# Fitting a minibinder to isochorismatase

The surface this binder covers on isochorismatase is mostly helical, with a hydrophobic patch and several charged side chains nearby. The binder has 69 residues and meets it with three helices.

Target sequence: MSQGKLIYDIADFYAEIAAILRITTEELAEFESPQEAGVDSVRLLTLSEKWRKRGIDVSFMELAERPGFTAWWELLSARMPVTECEHP

Starting binder: SNERARRGVKRWFSDMIDQYIREEGISEEEAVEELREFARRYAREEGSEELLRRLMELIDEAVEERRAQ

The two are predicted to dock like this:
């Protein structure tokens, strides 16, 4: 029944960020800017490490290159473990 | 593009400098040192000397842009 551990969705993304920041997802939704929400370099590294452990290979540099949570989610979506048929 | 990506990272570094100053009550010079220490740790974990050079260059550029404001 529960094989969704390999399917990481946008709710999981926001929940994980909110947990690191120790705020609710409702509070997090008020921010598009990670910096304004309280994400610092330590938290950014922690998030990248957690995502890498899930098989989502994103780095600090790649996240820092992108201006907000929407762009972060787009990056993660593109880096999720792919099926054999997912090519551009 | 590389230029858009560089601008994003520099904005991130500048905002982090401001955040360190505001939250820790330290000087800008101390905040920049914190950011450089972060860069060294990150590059070491990634195993890339080229990444360290790139990070330090971007930090220097961000600091220079702050002084120009």
């Amino acid at each position: 029944m529960s094989q969704g551990k390999l399917i990481y969705d946008i709710a999981d993304f926001y929940a994980e960020i909110a947990a690191i920041l120790r705020i609710t997802t409702e509070e997090l939704a008020e921010f598009e800017s990670p910096q304004e929400a309280g994400v610092d370099s330590v938290r950014l590294l922690t998030l990248s490490e957690k995502w890498r452990k899930r098989g989502i290979d994103v780095s600090f540099m790649e996240l820092a290159e992108r201006p907000g949570f929407t762009a972060w989610w787009e990056l993660l979506s593109a880096r999720m473990p792919v099926t054999e048929c997912e090519h551009p | 593009s590389n230029e858009r990506a560089r601008r994003g990272v520099k904005r991130w570094f500048s905002d982090m400098i401001d955040q360190y100053i505001r939250e820790e009550g330290i000087s800008e010079e101390e905040a920049v040192e914190e950011l450089r220490e972060f860069a060294r740790r990150y590059a070491r974990e990634e195993g890339s000397e080229e990444l360290l050079r790139r990070l330090m260059e971007l930090i220097d550029e961000a600091v220079e842009e702050r002084r120009a404001q």

All structures and binding outcomes here are computational estimates, and none has been measured. Each variant is made from, and compared with, the best design so far.

## 1. E46D

Q: The binder's Glu46, on helix 2, forms a salt bridge with the target's Arg52. Can aspartate stand in?

A: The variant is expected to be a weaker binder, and its placement is uncertain. Aspartate keeps the charge but is one carbon shorter, so it may struggle to reach the arginine.

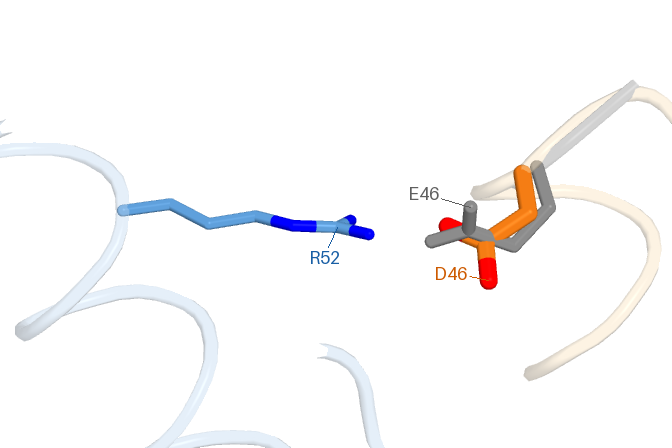
E46D overlaid on the earlier pose near target Arg52, with the old side chain gray, the new one orange and target residues blue. These views use one predicted model apiece and draw its polar contacts as dashes; the discussion ignores those that don't recur across predictions.

## 2. V9I+Y20N

Q: On helix 1, Val9 rests against target Ala64 and Glu65, while Tyr20 grazes target Ser41. What do isoleucine and asparagine do?

A: Weaker binding is expected. Ile9 adds contact with target Met61, while Asn20 has no lasting contact. Neither change is tested alone, so the cause stays open.

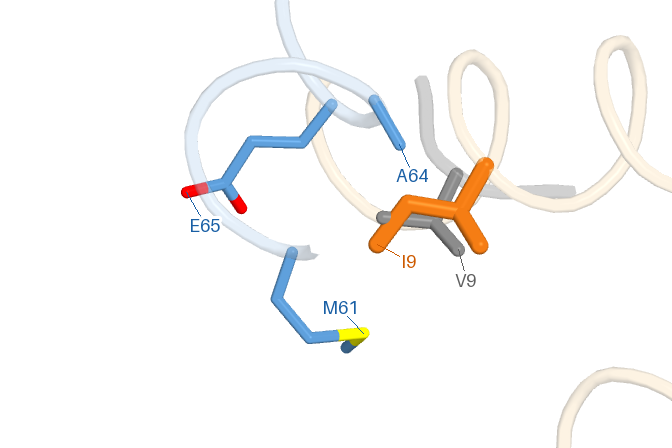
V9I beside target Met61, Ala64 and Glu65.

## 3. F38Y

Q: The binder's Phe38, on helix 2, lies against target Ser41, Leu45 and Phe60. What does adding a hydroxyl do?

A: It gives what is expected to be a much weaker binder, with no reliable pose. Burying a polar group in this largely greasy spot is probably costly.

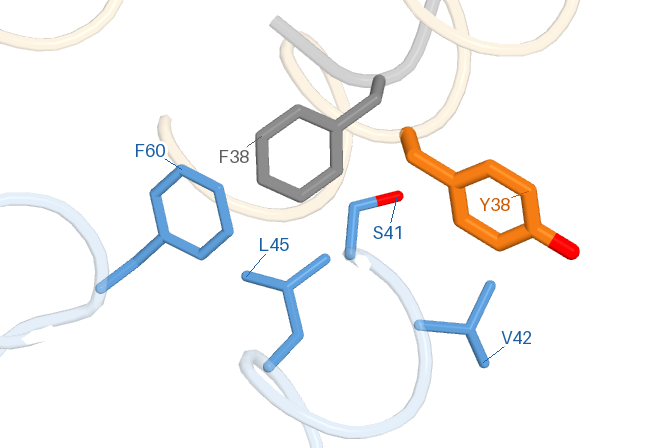
F38Y with target Ser41, Val42, Leu45 and Phe60.

## 4. F38E

Q: How does glutamate fare in place of the same ring?

A: This variant is expected to bind far more weakly and cannot be placed confidently. A carboxylate gives up favorable interactions with water when buried, and target Leu45 and Phe60 likely offer little in return.

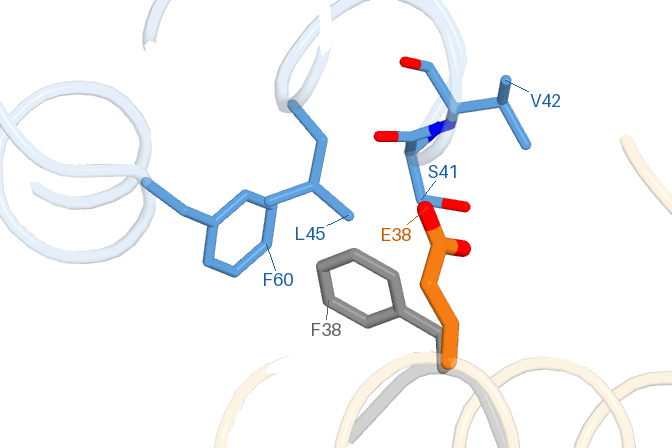
F38E overlaid on the earlier pose, with target Ser41, Val42, Leu45 and Phe60.

## 5. Y42Q

Q: The binder's Tyr42, on helix 2, contacts target Leu45, Phe60 and Met61 and hydrogen-bonds to the backbone of the last two. Can glutamine do that job?

A: A weaker binder is expected, with an uncertain pose. Glutamine can hydrogen-bond, but probably cannot replace the ring's broad packing surface.

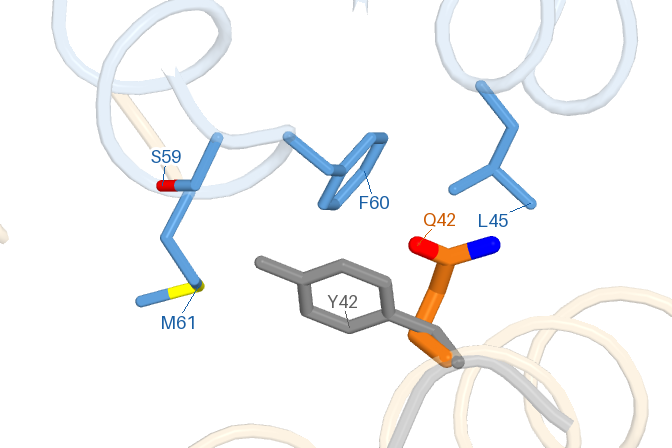
Y42Q overlaid on the earlier pose, with target Leu45, Ser59, Phe60 and Met61.

## 6. F13V+L58K

Q: Phe13 on helix 1 brushes target Phe60, and Leu58 on helix 3 brushes target Met61. What follows from valine and lysine here?

A: Expected binding is much weaker, and no dependable pose emerges. Such light contacts explain little. Either change might disturb the packing between the binder's own helices.

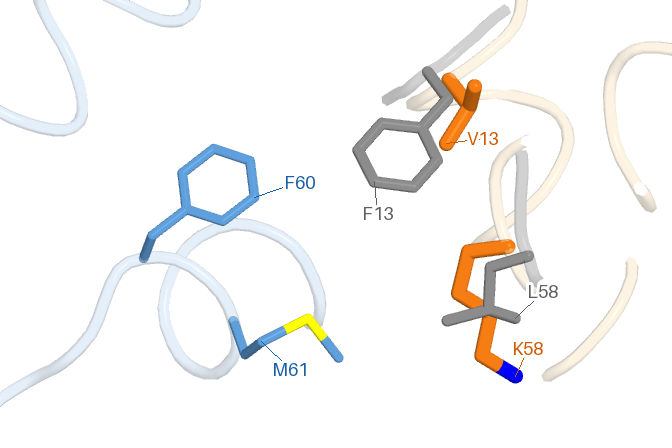
F13V+L58K overlaid on the earlier pose, near target Phe60 and Met61.

## 7. A5E+F38W

Q: Ala5 on helix 1 touches target Glu65, and Phe38 sits on the hydrophobic patch. How do glutamate and tryptophan fare?

A: Together they are expected to make a weaker binder, whose position is unclear. Glu5 could repel target Glu65, or the bulkier Trp38 could crowd the patch.

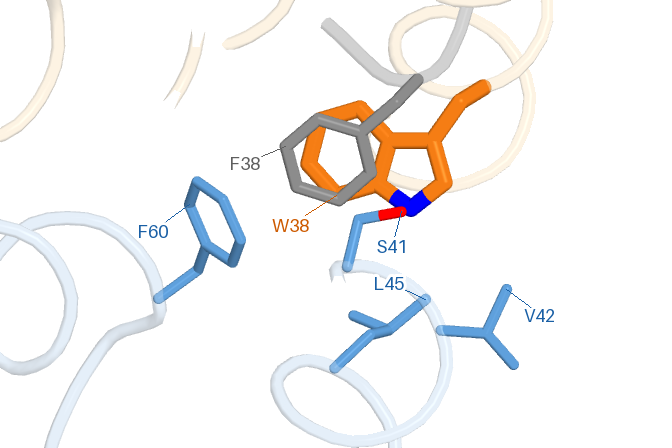
F38W with target Ser41, Val42, Leu45 and Phe60.

## 8. W12L

Q: The binder's Trp12, on helix 1, spans target Gln35, Val39, Asp40, Leu44, Ala64 and Trp72. Is leucine a substitute?

A: The expectation is a far weaker binder, without a trustworthy pose. Leucine is hydrophobic but probably too short to span this site.

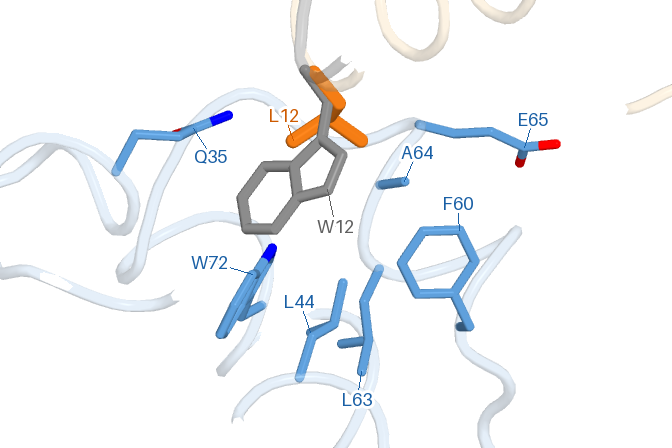
W12L overlaid on the earlier pose, with target residues including Gln35, Leu44, Ala64 and Trp72.

## 9. M16F

Q: Met16, a turn further along helix 1, leans on target Ser41. What does phenylalanine do there?

A: This variant is expected to be a much stronger binder and becomes the best design so far. Phe16 only skims Ser41, though the binder's Trp12 now contacts that serine. The contacts hardly explain so large a gain; the less flexible side chain may brace neighboring binder residues.

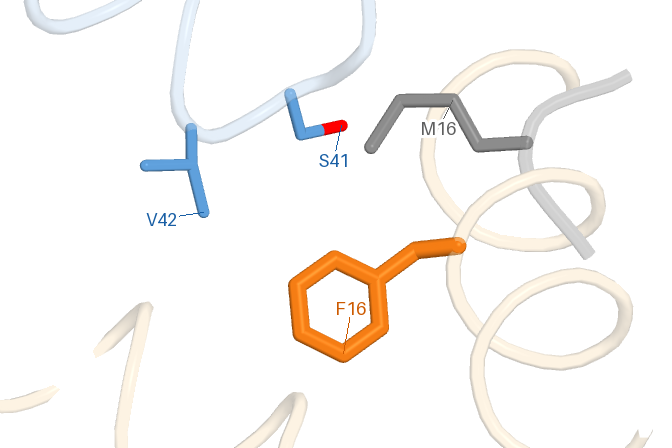
M16F beside target Ser41 and Val42.

## 10. Y42E

Q: With Phe16 carried forward, the binder's Tyr42 still covers target Leu45, Phe60 and Met61, bonding to the Met61 backbone. What about glutamate?

A: Binding is expected to be far weaker. Glu42 makes only glancing contact with target Ser59 and Met61, and the binder's Phe38 loses target Ser41. New hydrogen bonds from binder Asp15 and Phe16 to that serine apparently cannot make up for the missing ring.

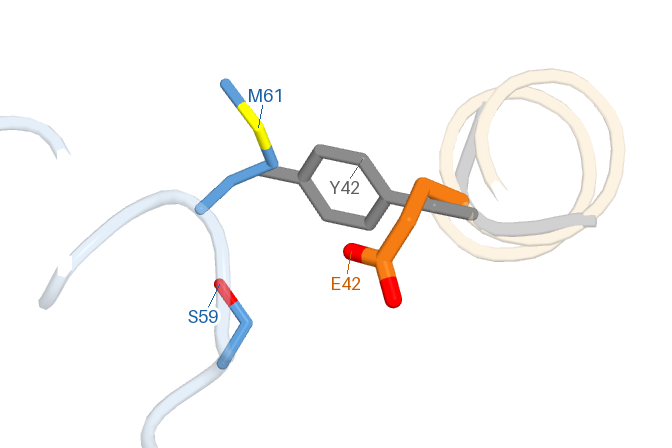
Y42E near target Ser59 and Met61, with the old binder overlaid on the new pose.

## 11. G8A+W12F

Q: Gly8 on helix 1 just reaches target Ala64, while Trp12 covers a broad site running from target Pro34 to Trp72. What do alanine and phenylalanine bring?

A: A much weaker binder is expected. The pose shifts: Ala8 meets target Glu65, and Phe12 moves toward target Leu45 and Phe60, away from Gln35 and Asp40. The binder's Val9 loses target Ala64 and Glu65, so the new contacts seem to come at the expense of established ones.

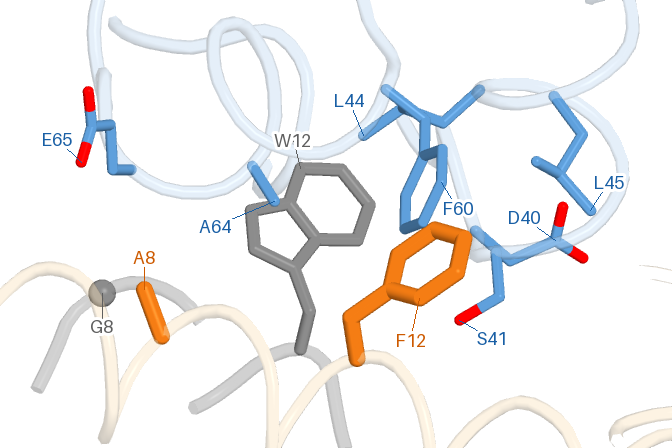
G8A+W12F with target residues including Ser41, Leu44, Leu45, Phe60, Ala64 and Glu65.

## 12. W12F

Q: What if phenylalanine replaces Trp12 in that broad site while Gly8 stays?

A: Again the variant is expected to be far weaker, now with no reliable placement. W12F therefore suffices for a large predicted loss. Phenylalanine is smaller and lacks a polar group, and either could matter at this partly polar site.

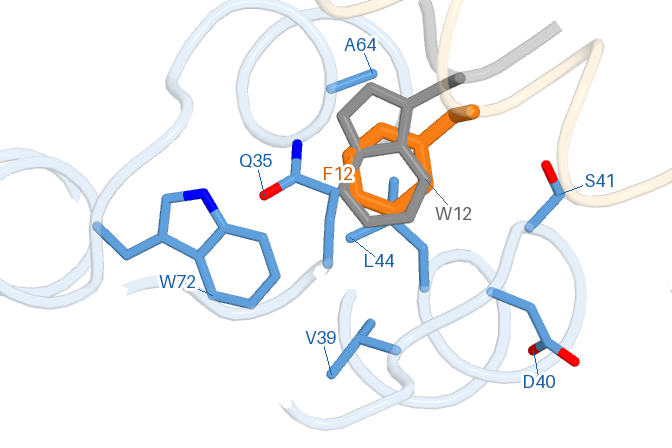
W12F with target Gln35, Val39, Asp40, Ser41, Leu44, Ala64 and Trp72.

## 13. A5V+L51R

Q: Ala5 contacts target Glu65, and Leu51 on helix 3 lightly touches target Met61. How do valine and arginine compare?

A: The pair is expected to bind much more weakly, and the pose is unresolved. Branched valine suits helices less than alanine, and arginine puts charge where a hydrophobic side chain sat. Either could be responsible.

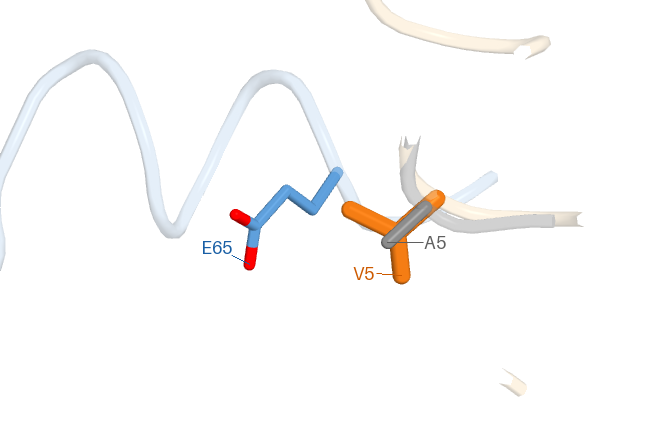
A5V overlaid on the earlier pose, beside target Glu65.

## 14. F38K+L58V

Q: The binder's Phe38 now touches target Ser41, Val42, Leu45 and Phe60, while Leu58 grazes target Met61. What happens with lysine and valine?

A: They yield an expected far weaker binder that cannot be positioned with confidence. A charge on the hydrophobic patch is a plausible cause, as with F38E, though L58V may contribute.

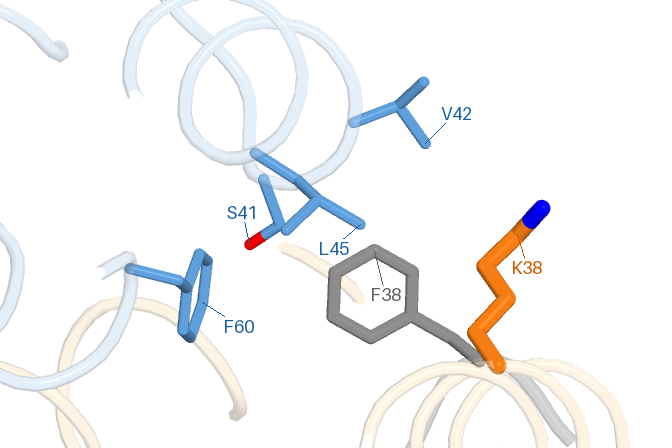
F38K overlaid on the earlier pose, with target Ser41, Val42, Leu45 and Phe60.

## 15. G8S+W12Y

Q: Gly8 scarcely touches target Ala64, and Trp12 fills its broad site. What do serine and tyrosine do?

A: The variant is expected to be a stronger binder, and both changes carry forward in the best design so far. Ser8 hydrogen-bonds to the backbone of target Ala64 and contacts Glu65 and Pro67. Tyr12 covers less than tryptophan but retains target Gln35, Asp40, Leu44 and Ala64. The new bond may anchor helix 1, and tyrosine's hydroxyl may suit the site's polar edge, but neither change can be credited alone.

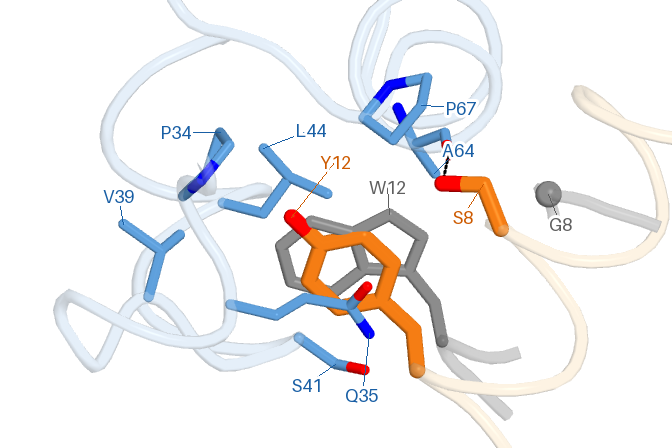
G8S+W12Y with target residues including Gln35, Leu44, Ala64 and Pro67.

## 16. L55M+E57S

Q: On helix 3, Leu55 rests on target Met61, while Glu57 has no consistent target contact. What do methionine and serine change?

A: Expected binding is weaker. Met55 still meets Met61, and Ser57 stays out of contact. The binder's Phe13 and Phe38 lose target Phe60 and Ser41 respectively, and Tyr42's hydrogen bond moves from the Met61 backbone to that of Phe60. Either change may have unsettled the neighboring helices.

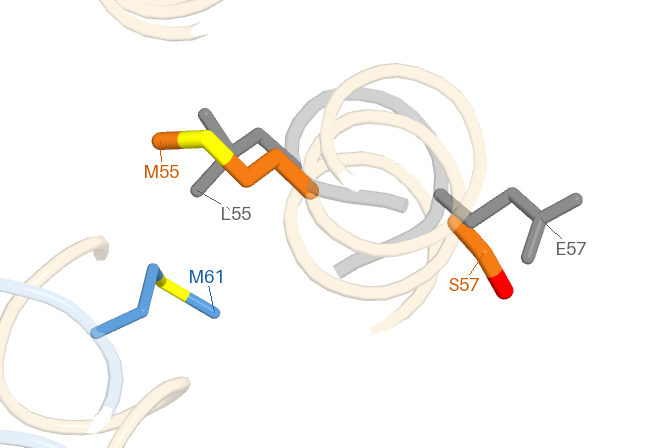
L55M+E57S with target Met61.

## 17. Q19H

Q: Gln19 on helix 1 makes only faint contact with target Asp40. Does histidine make a difference?

A: The variant is expected to bind about as well, so Gln19 stays. His19 has no persistent target contact, suggesting that this position contributes little.

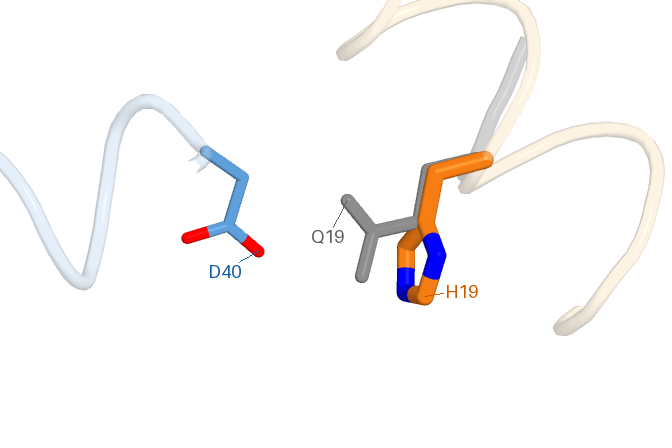
Q19H near target Asp40.

## What this target wants

The best design overall is variant 15, carrying G8S+W12Y+M16F. It has a confidently modelled interface and is expected to be a much stronger binder than the starting design.

Final binder: SNERARRSVKRYFSDFIDQYIREEGISEEEAVEELREFARRYAREEGSEELLRRLMELIDEAVEERRAQ

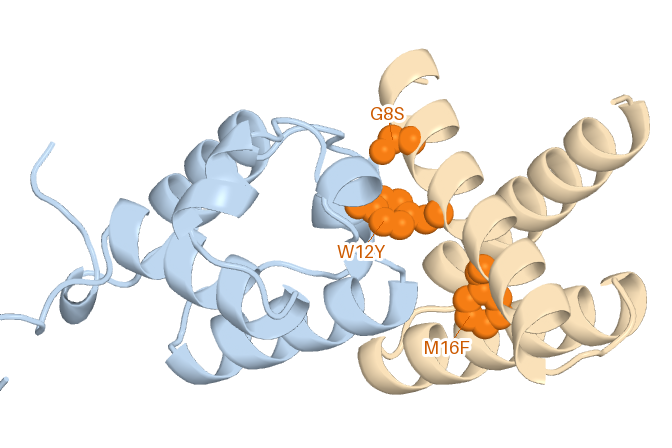
The final complex, with the target pale blue, the binder pale orange and side chains that differ from the start as orange spheres.

On helix 2, the predictions favor Phe38 and Tyr42 over the target's hydrophobic patch of Leu45, Phe60 and Met61, with tyrosine also bonding to the backbone. They prefer the longer glutamate at binder position 46, facing target Arg52.

On helix 1, they favor phenylalanine at position 16 and a large aromatic with a polar group at position 12: tryptophan, or better, tyrosine paired with Ser8 bonding to the target's Ala64 backbone. Evidence for keeping binder Ala5, Val9, Phe13, Leu51, Leu55 and Leu58 is softer, since each changes only alongside another residue.

The predictions argue against charged or polar replacements for the rings at binder positions 38 and 42, even an added hydroxyl at 38, and against leucine or phenylalanine at position 12.